Q: The target is a bacterial DUF559 domain-containing protein, with this sequence: MTDRIFNKNKTKEKRRSLRQKETEAEKITWNRLRGRKFMELKFRRQYSIGEYIVDFYCPELNLVVEIDGLIHFRKENREYDKVRTEFINSLGIKVVRFRNKEVLEDIDTVLAKLKDYISDKR

The starting minibinder is: MSKKEKKEKREKLIEKLKKLAERFFRRYQERVKKNGPDDPEAIQNMYYYLGTYGALRYLQAQQ

The predicted pose of the binder on its target:
């Protein structure tokens, strides 16, 4: 089960060759998440869930963290995001999103919000 | 959620995935024909297609 949908090497290589440039916000976030620096949790970047690639994935929490740009104005992009999230949720995986601007302006606040999200189960 | 509700939700998701995969592949073909395979929009639509189609195949294999 897990091997059929997660981190397929062949899919990963194809997606990297097709992928748009990694944003500065993604680089900043990864630098703070990598090496278990955030809450001692393991995050993986550019991780495959099926053929979808997500920005960051924490296996211990079944949690995807994504850094998004401005709200998509094209209907097709919004529908893609919604259906992609529906699929990821259908696997028991949660998705939390932050805007590029939030990360660029104040990564510490983003991490505090992420910590609150993870800790707050009310 | 009941077994019936989970099955209905999955079937609706499959239909959404089919429609999106078809649209993204068609747009990919159009951009390649117009601007070649290295066109950024072609690449993005292929990226969307691969993710969407992969999800579709995963759900269909579980039926």
């Amino acid at each position: 089960m897990t091997d059929r949908i997660f981190n397929k090497n062949k899919t990963k290589e194809k997606r990297r060759s097709l992928r748009q440039k990694e944003t500065e916000a993604e680089k900043i976030t990864w630098n703070r998440l990598r090496g278990r620096k955030f809450m001692e949790l393991k995050f993986r970047r550019q991780y495959s869930i099926g053929e979808y690639i997500v920005d960051f994935y924490c296996p211990e929490l079944n949690l995807v963290v994504e850094i998004d740009g401005l709200i998509h104005f094209r209907k097709e992009n919004r529908e893609y995001d919604k259906v992609r999230t529906e699929f990821i949720n259908s696997l028991g995986i949660k998705v939390v999103r932050f805007r590029n601007k939030e990360v660029l302006e104040d990564i510490d606040t983003v991490l505090a919000k992420l910590k609150d999200y993870i800790s707050d189960k009310r | 959620m009941s077994k019936k509700e989970k099955k209905e939700k999955r079937e609706k998701l499959i239909e959404k995935l089919k429609k999106l995969a078809e649209r993204f592949f068609r747009r990919y073909q159009e951009r390649v024909k117009k601007n070649g395979p290295d066109d950024p929009e072609a690449i993005q639509n292929m990226y969307y297609y691969l993710g969407t189609y992969g999800a579709l195949r995963y759900l269909q294999a579980q039926q």

A: All structures and effects on binding here are computed estimates, and none has been tested experimentally.

Q: Rank G51N+A55E against the starting design: which is predicted to bind more strongly?

A: The starting design. Both mutations sit in the binder's second helix. G51 only grazes the target, and N51 does little more. A55 rests against target Y52 and F87, and E55 keeps those contacts while adding a salt bridge to target R84. However, the binder shifts and its I43 loses target L18. A charged side chain may fit poorly against these aromatic rings, though either mutation could be responsible.

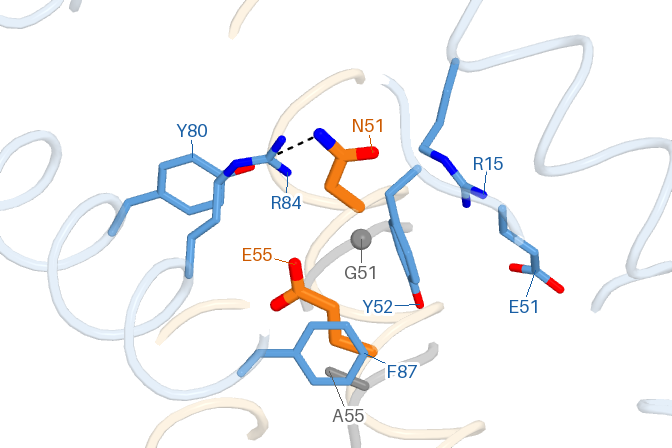
G51N+A55E near target Y52, R84 and F87, with old side chains in gray, new ones in orange and target residues in blue. Only one of the repeated predictions is pictured each time, with dashes for its possible hydrogen bonds; the text follows the consensus of the predictions, so the two can differ.

Q: Is the predicted effect of Y47H+L59W on affinity positive, negative or null?

A: Strongly negative. In the starting design, Y47 brushes target I53 and Y80, and L59 packs against target F87. The mutant has no reliable binding pose, so its contacts cannot be read. Tryptophan may be too bulky beside F87, or histidine may be a poor substitute for tyrosine.

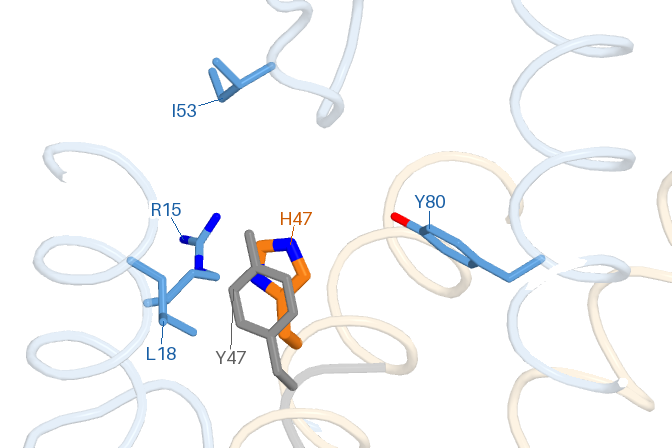
Y47H with target R15, L18, I53 and Y80.

Q: Should I14M+Y48K go into the affinity-maturation round?

A: Yes, it is predicted to boost binding, and it becomes the incumbent. Position 14, in the first helix, makes no consistent target contact with either residue. Y48 lies against target Y80, and K48 keeps that packing while hydrogen bonding to target N77. Binder Y47 also gains a hydrogen bond to the backbone of target I53. Lysine plausibly suits the site because its carbon chain can cover a ring while its tip reaches a polar partner, but M14 may contribute indirectly.

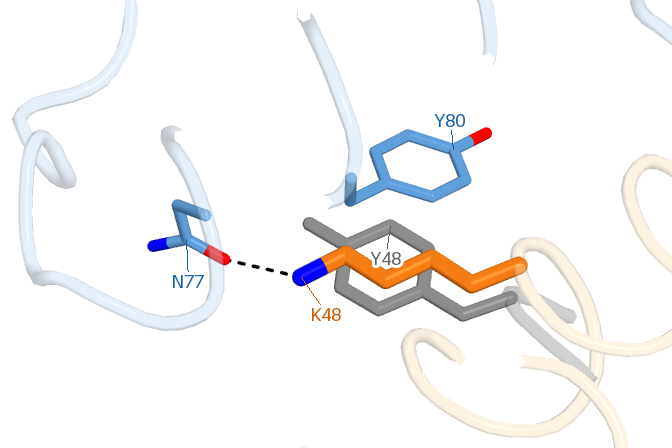
Y48K with target N77 and Y80.

Q: What's the verdict on M46Y?

A: Neutral, with predicted binding about unchanged, so the incumbent stays. M46, in the second helix, packs against target K14 and L18, whereas tyrosine finds no stable partner. The bond from binder Y47 to target I53 disappears too. These contacts therefore seem to carry little weight.

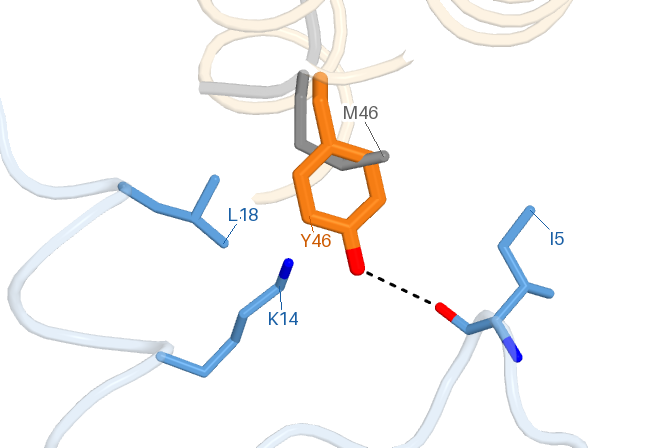
M46Y with target I5, K14 and L18.

Q: What's R27K likely to do to binding?

A: Likely next to nothing, and it is not kept. In the incumbent, R27 of the first helix only skims target E76. Lysine packs against that glutamate and forms a salt bridge. The charges match, but an exposed ion pair competes with water, which may explain the lack of gain.

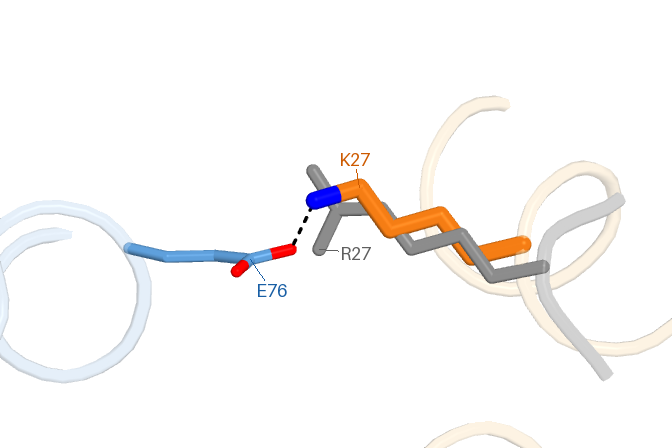
R27K with target E76.

Q: After K48I, does predicted binding go down?

A: Yes, it goes down, so K48 stays. Isoleucine still packs against target Y80 but cannot hydrogen bond to target N77. The pose moves: binder T52 gains a hydrogen bond to target Y52, while binder M46 loses target L18 and binder Y47 loses its bond to target I53. This single mutation shows that the residue at 48 matters, and suggests that hydrophobic contact alone serves less well than a long chain with a polar tip.

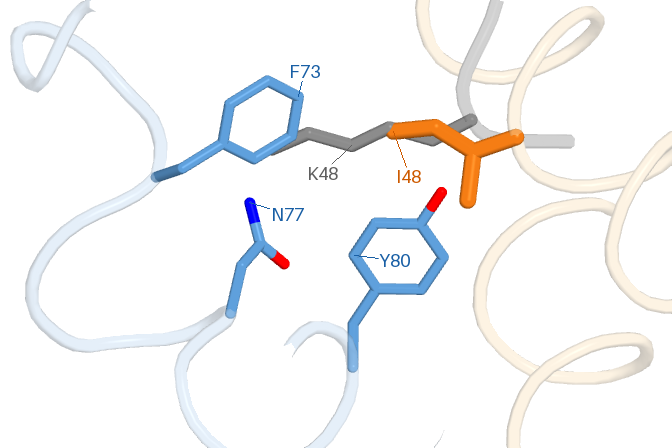
K48I with target F73, N77 and Y80.

Q: Which is expected to bind more strongly, Y28F+L59F or the incumbent?

A: The incumbent. Binder Y28 makes glancing contact with target K14, and F28 has no lasting contact. F59 packs against target F87 just as leucine does, while binder M46 loses target L18. These changes do not clearly explain the decline. Both mutants with an aromatic residue at 59 fare worse, hinting that leucine fits better, but each carries a second mutation.

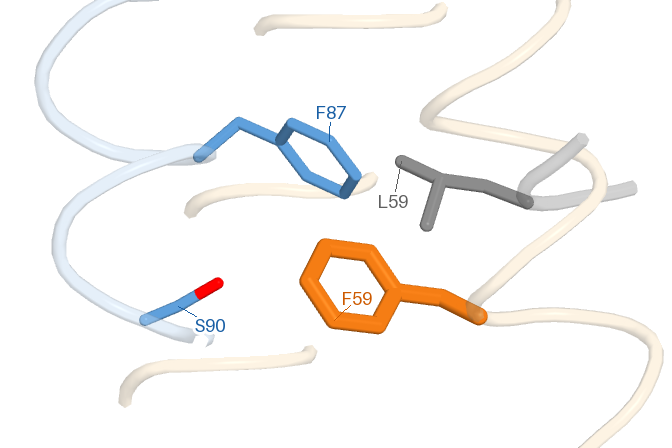
L59F with target F87 and S90.

Q: Is the computed effect of G51E positive, negative or null?

A: Positive, and this mutant becomes the incumbent. Glycine hardly reaches the target's E51 and Y52. The binder's new glutamate packs against both and hydrogen bonds to target Y80. The pose shifts, giving up binder M46's contact with target L18 and binder Y47's bond to target I53.

The gain comes despite two glutamates lying together. Filling the space and reaching the tyrosine hydroxyl probably outweigh any repulsion, and replacing glycine may also steady the helix. The shorter asparagine, tried earlier alongside A55E, makes no such bond.

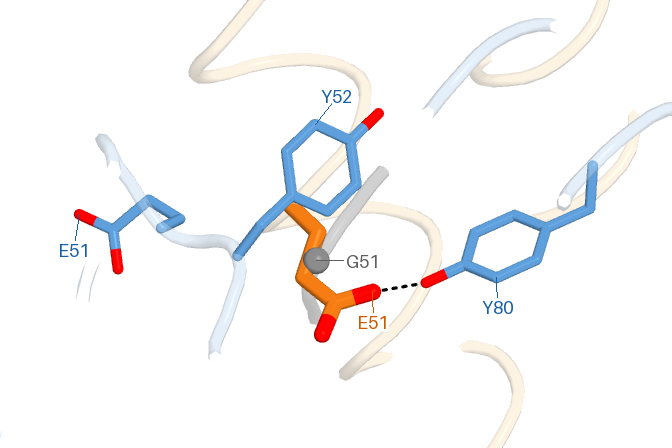
Binder G51E with the target's E51, Y52 and Y80.

Q: Does L20I+T52V belong in the maturation round?

A: No, it is predicted to undermine binding. In the first helix, I20 packs against target E79 and V83, as leucine does. In the second, T52 lightly touches target Y52 and Y80, and valine settles against Y80. The contacts offer no clear cause. Isoleucine's lower helix propensity or the loss of threonine's hydroxyl could contribute.

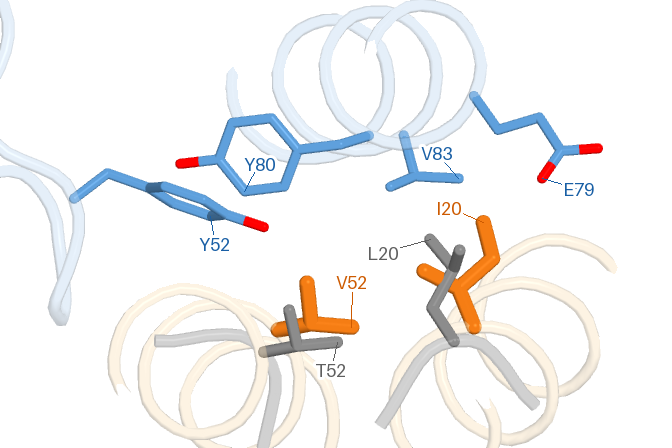
L20I+T52V with target Y52, E79, Y80 and V83.

Q: What's the verdict on N35Y?

A: Neutral: modelled binding is essentially the same, and N35 stays. Neither residue makes steady contact with the target from this spot in the first helix, so the added ring appears to have nothing to bind.

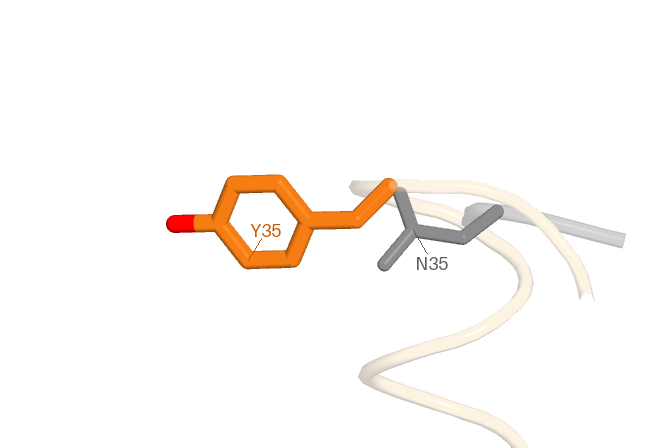
N35Y, with no target residue near enough to be drawn.

Q: What's L50I+A55R likely to do to binding?

A: Likely diminish it greatly. In the incumbent, L50 only brushes target T11 and E51, while A55 sits against target Y52 and F87. No trustworthy pose emerges for the mutant. Arginine could crowd those rings and bring positive charge near target R84. Together with the A55E mutant, this suggests that 55 needs a small, uncharged residue, although neither mutation is tested alone.

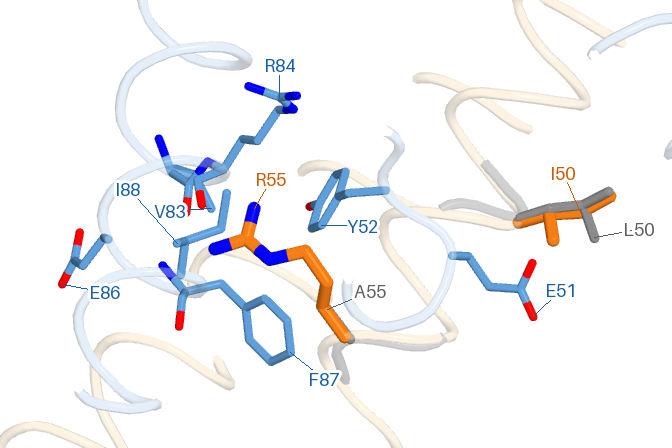
L50I+A55R laid onto the earlier design's pose, with target residues including Y52, R84 and F87.

Q: With L13Y+L50E, is binding expected to drop?

A: Yes, sharply. L13, in the first helix, packs against target E86 and F87. Tyrosine instead packs against target V83 and E86 and hydrogen bonds to the backbone of target V83 and F87. E50 stays at the fringe, grazing target R15 and E51.

The binder repositions, with its L20 meeting target Y80, its F24 meeting target E76 and its R27 approaching the like-charged target R74. That repulsion, lost packing on target F87 or acid near target E51 might outweigh the new contacts.

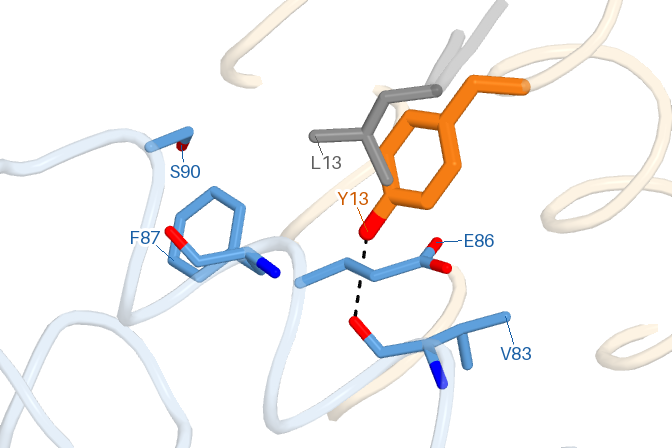
L13Y with target V83, E86, F87 and S90.

Q: How does Y28W rank against the incumbent in predicted binding?

A: They look equivalent, so Y28 remains. Neither ring holds a contact with the target in this pose. The tolerance here casts a little more suspicion on L59F in the earlier Y28F+L59F pair, without settling it.

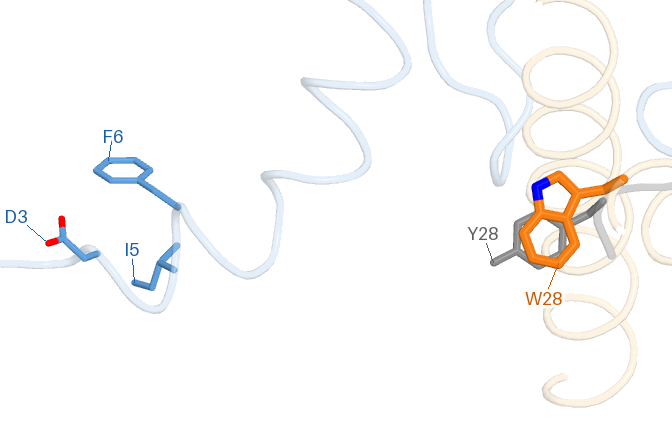
Y28W with target D3, I5 and F6.

Q: Is the predicted effect of L17K positive, negative or null?

A: Negative, by a large margin. L17, in the first helix, packs against target V83, and with lysine there is no dependable pose at all. The likely reason is that a charge is forced into a hydrophobic contact, with target R84 nearby. As a lone mutation, it marks 17 as a sensitive position.

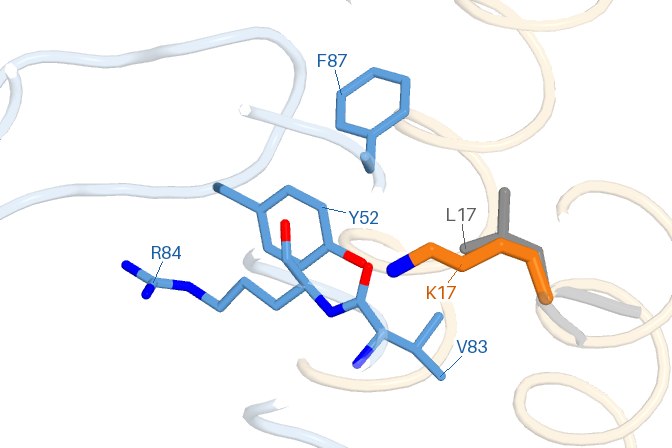
L17K laid onto the earlier design's pose, with target Y52, V83, R84 and F87.

Q: Should F24M+L50M go forward for maturation?

A: It is optional, since predicted binding seems unaffected, and the incumbent stays. M24, in the first helix, packs against target Y80 as phenylalanine does, so a ring appears unnecessary. M50 just skims target E51. Binder L20 gains contact with target Y80 and binder E41 forms a salt bridge with target R74, without net benefit.

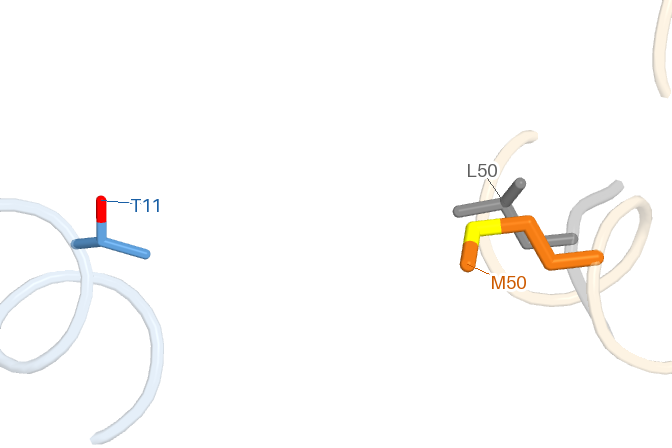
L50M with target T11.

Q: What's the verdict on Y47F?

A: Neutral, with computed binding about level, so it is not adopted. In the incumbent, Y47 packs against target R15 and L18. Phenylalanine keeps both and adds target K14. The ring seems to do the work here, and the hydroxyl looks dispensable.

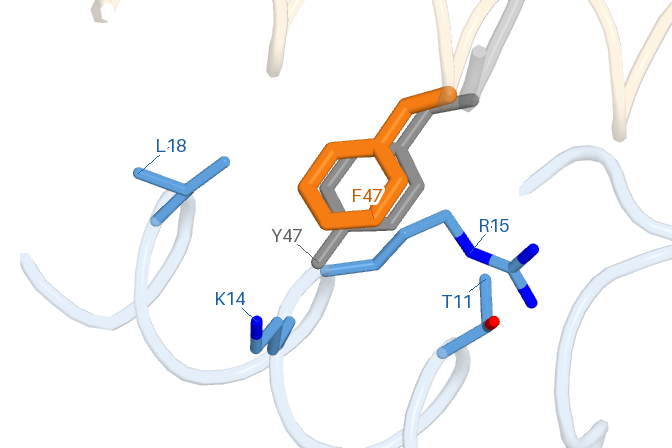
Y47F with target T11, K14, R15 and L18.

Q: Which design comes out best overall?

A: The one carrying I14M+Y48K+G51E. It is predicted to bind far better than the starting design, with a confidently modelled interface.

Its sequence is: MSKKEKKEKREKLMEKLKKLAERFFRRYQERVKKNGPDDPEAIQNMYKYLETYGALRYLQAQQ

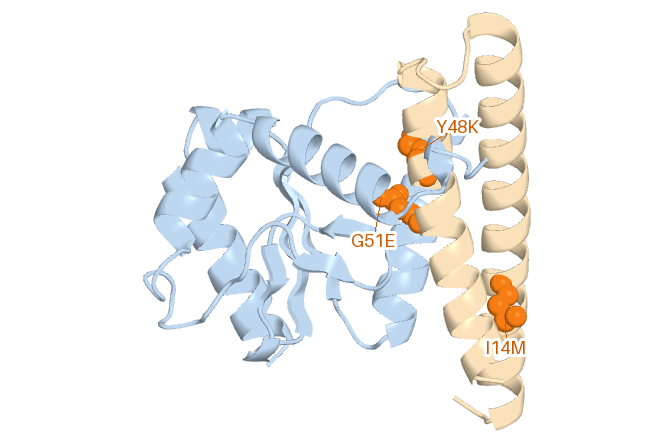
The final complex, with the target in pale blue, the binder in pale orange and side chains that differ from the start as orange spheres.

Q: What does this target want from a binder?

A: The predictions favor hydrophobic packing along the target helix bearing Y80, V83 and F87. Binder L17 and L20 cover V83, while L13, A55, Y58 and L59 gather around F87, with Y58 also reaching target L91. Binder position 24 accepts phenylalanine or methionine against target Y80, and 47 accepts tyrosine or phenylalanine against target R15 and L18. At the edge, binder K16 and R23 pair with target E86 and E79.

The clearest preferences are for long side chains with polar tips around target Y80. Glutamate at binder 51 hydrogen bonds to it and packs against target Y52. Lysine at binder 48 lies against Y80, though its bond to target N77 does not persist in the final model.

The predictions argue against lysine at binder 17 and isoleucine at 48. Less certainly, because the evidence comes from paired mutations, they disfavor large charged residues at 55 and aromatic rings at 13 or 59. Larger rings at 28 and 35 bring no predicted gain, and extra contacts alone are a poor guide to improvement.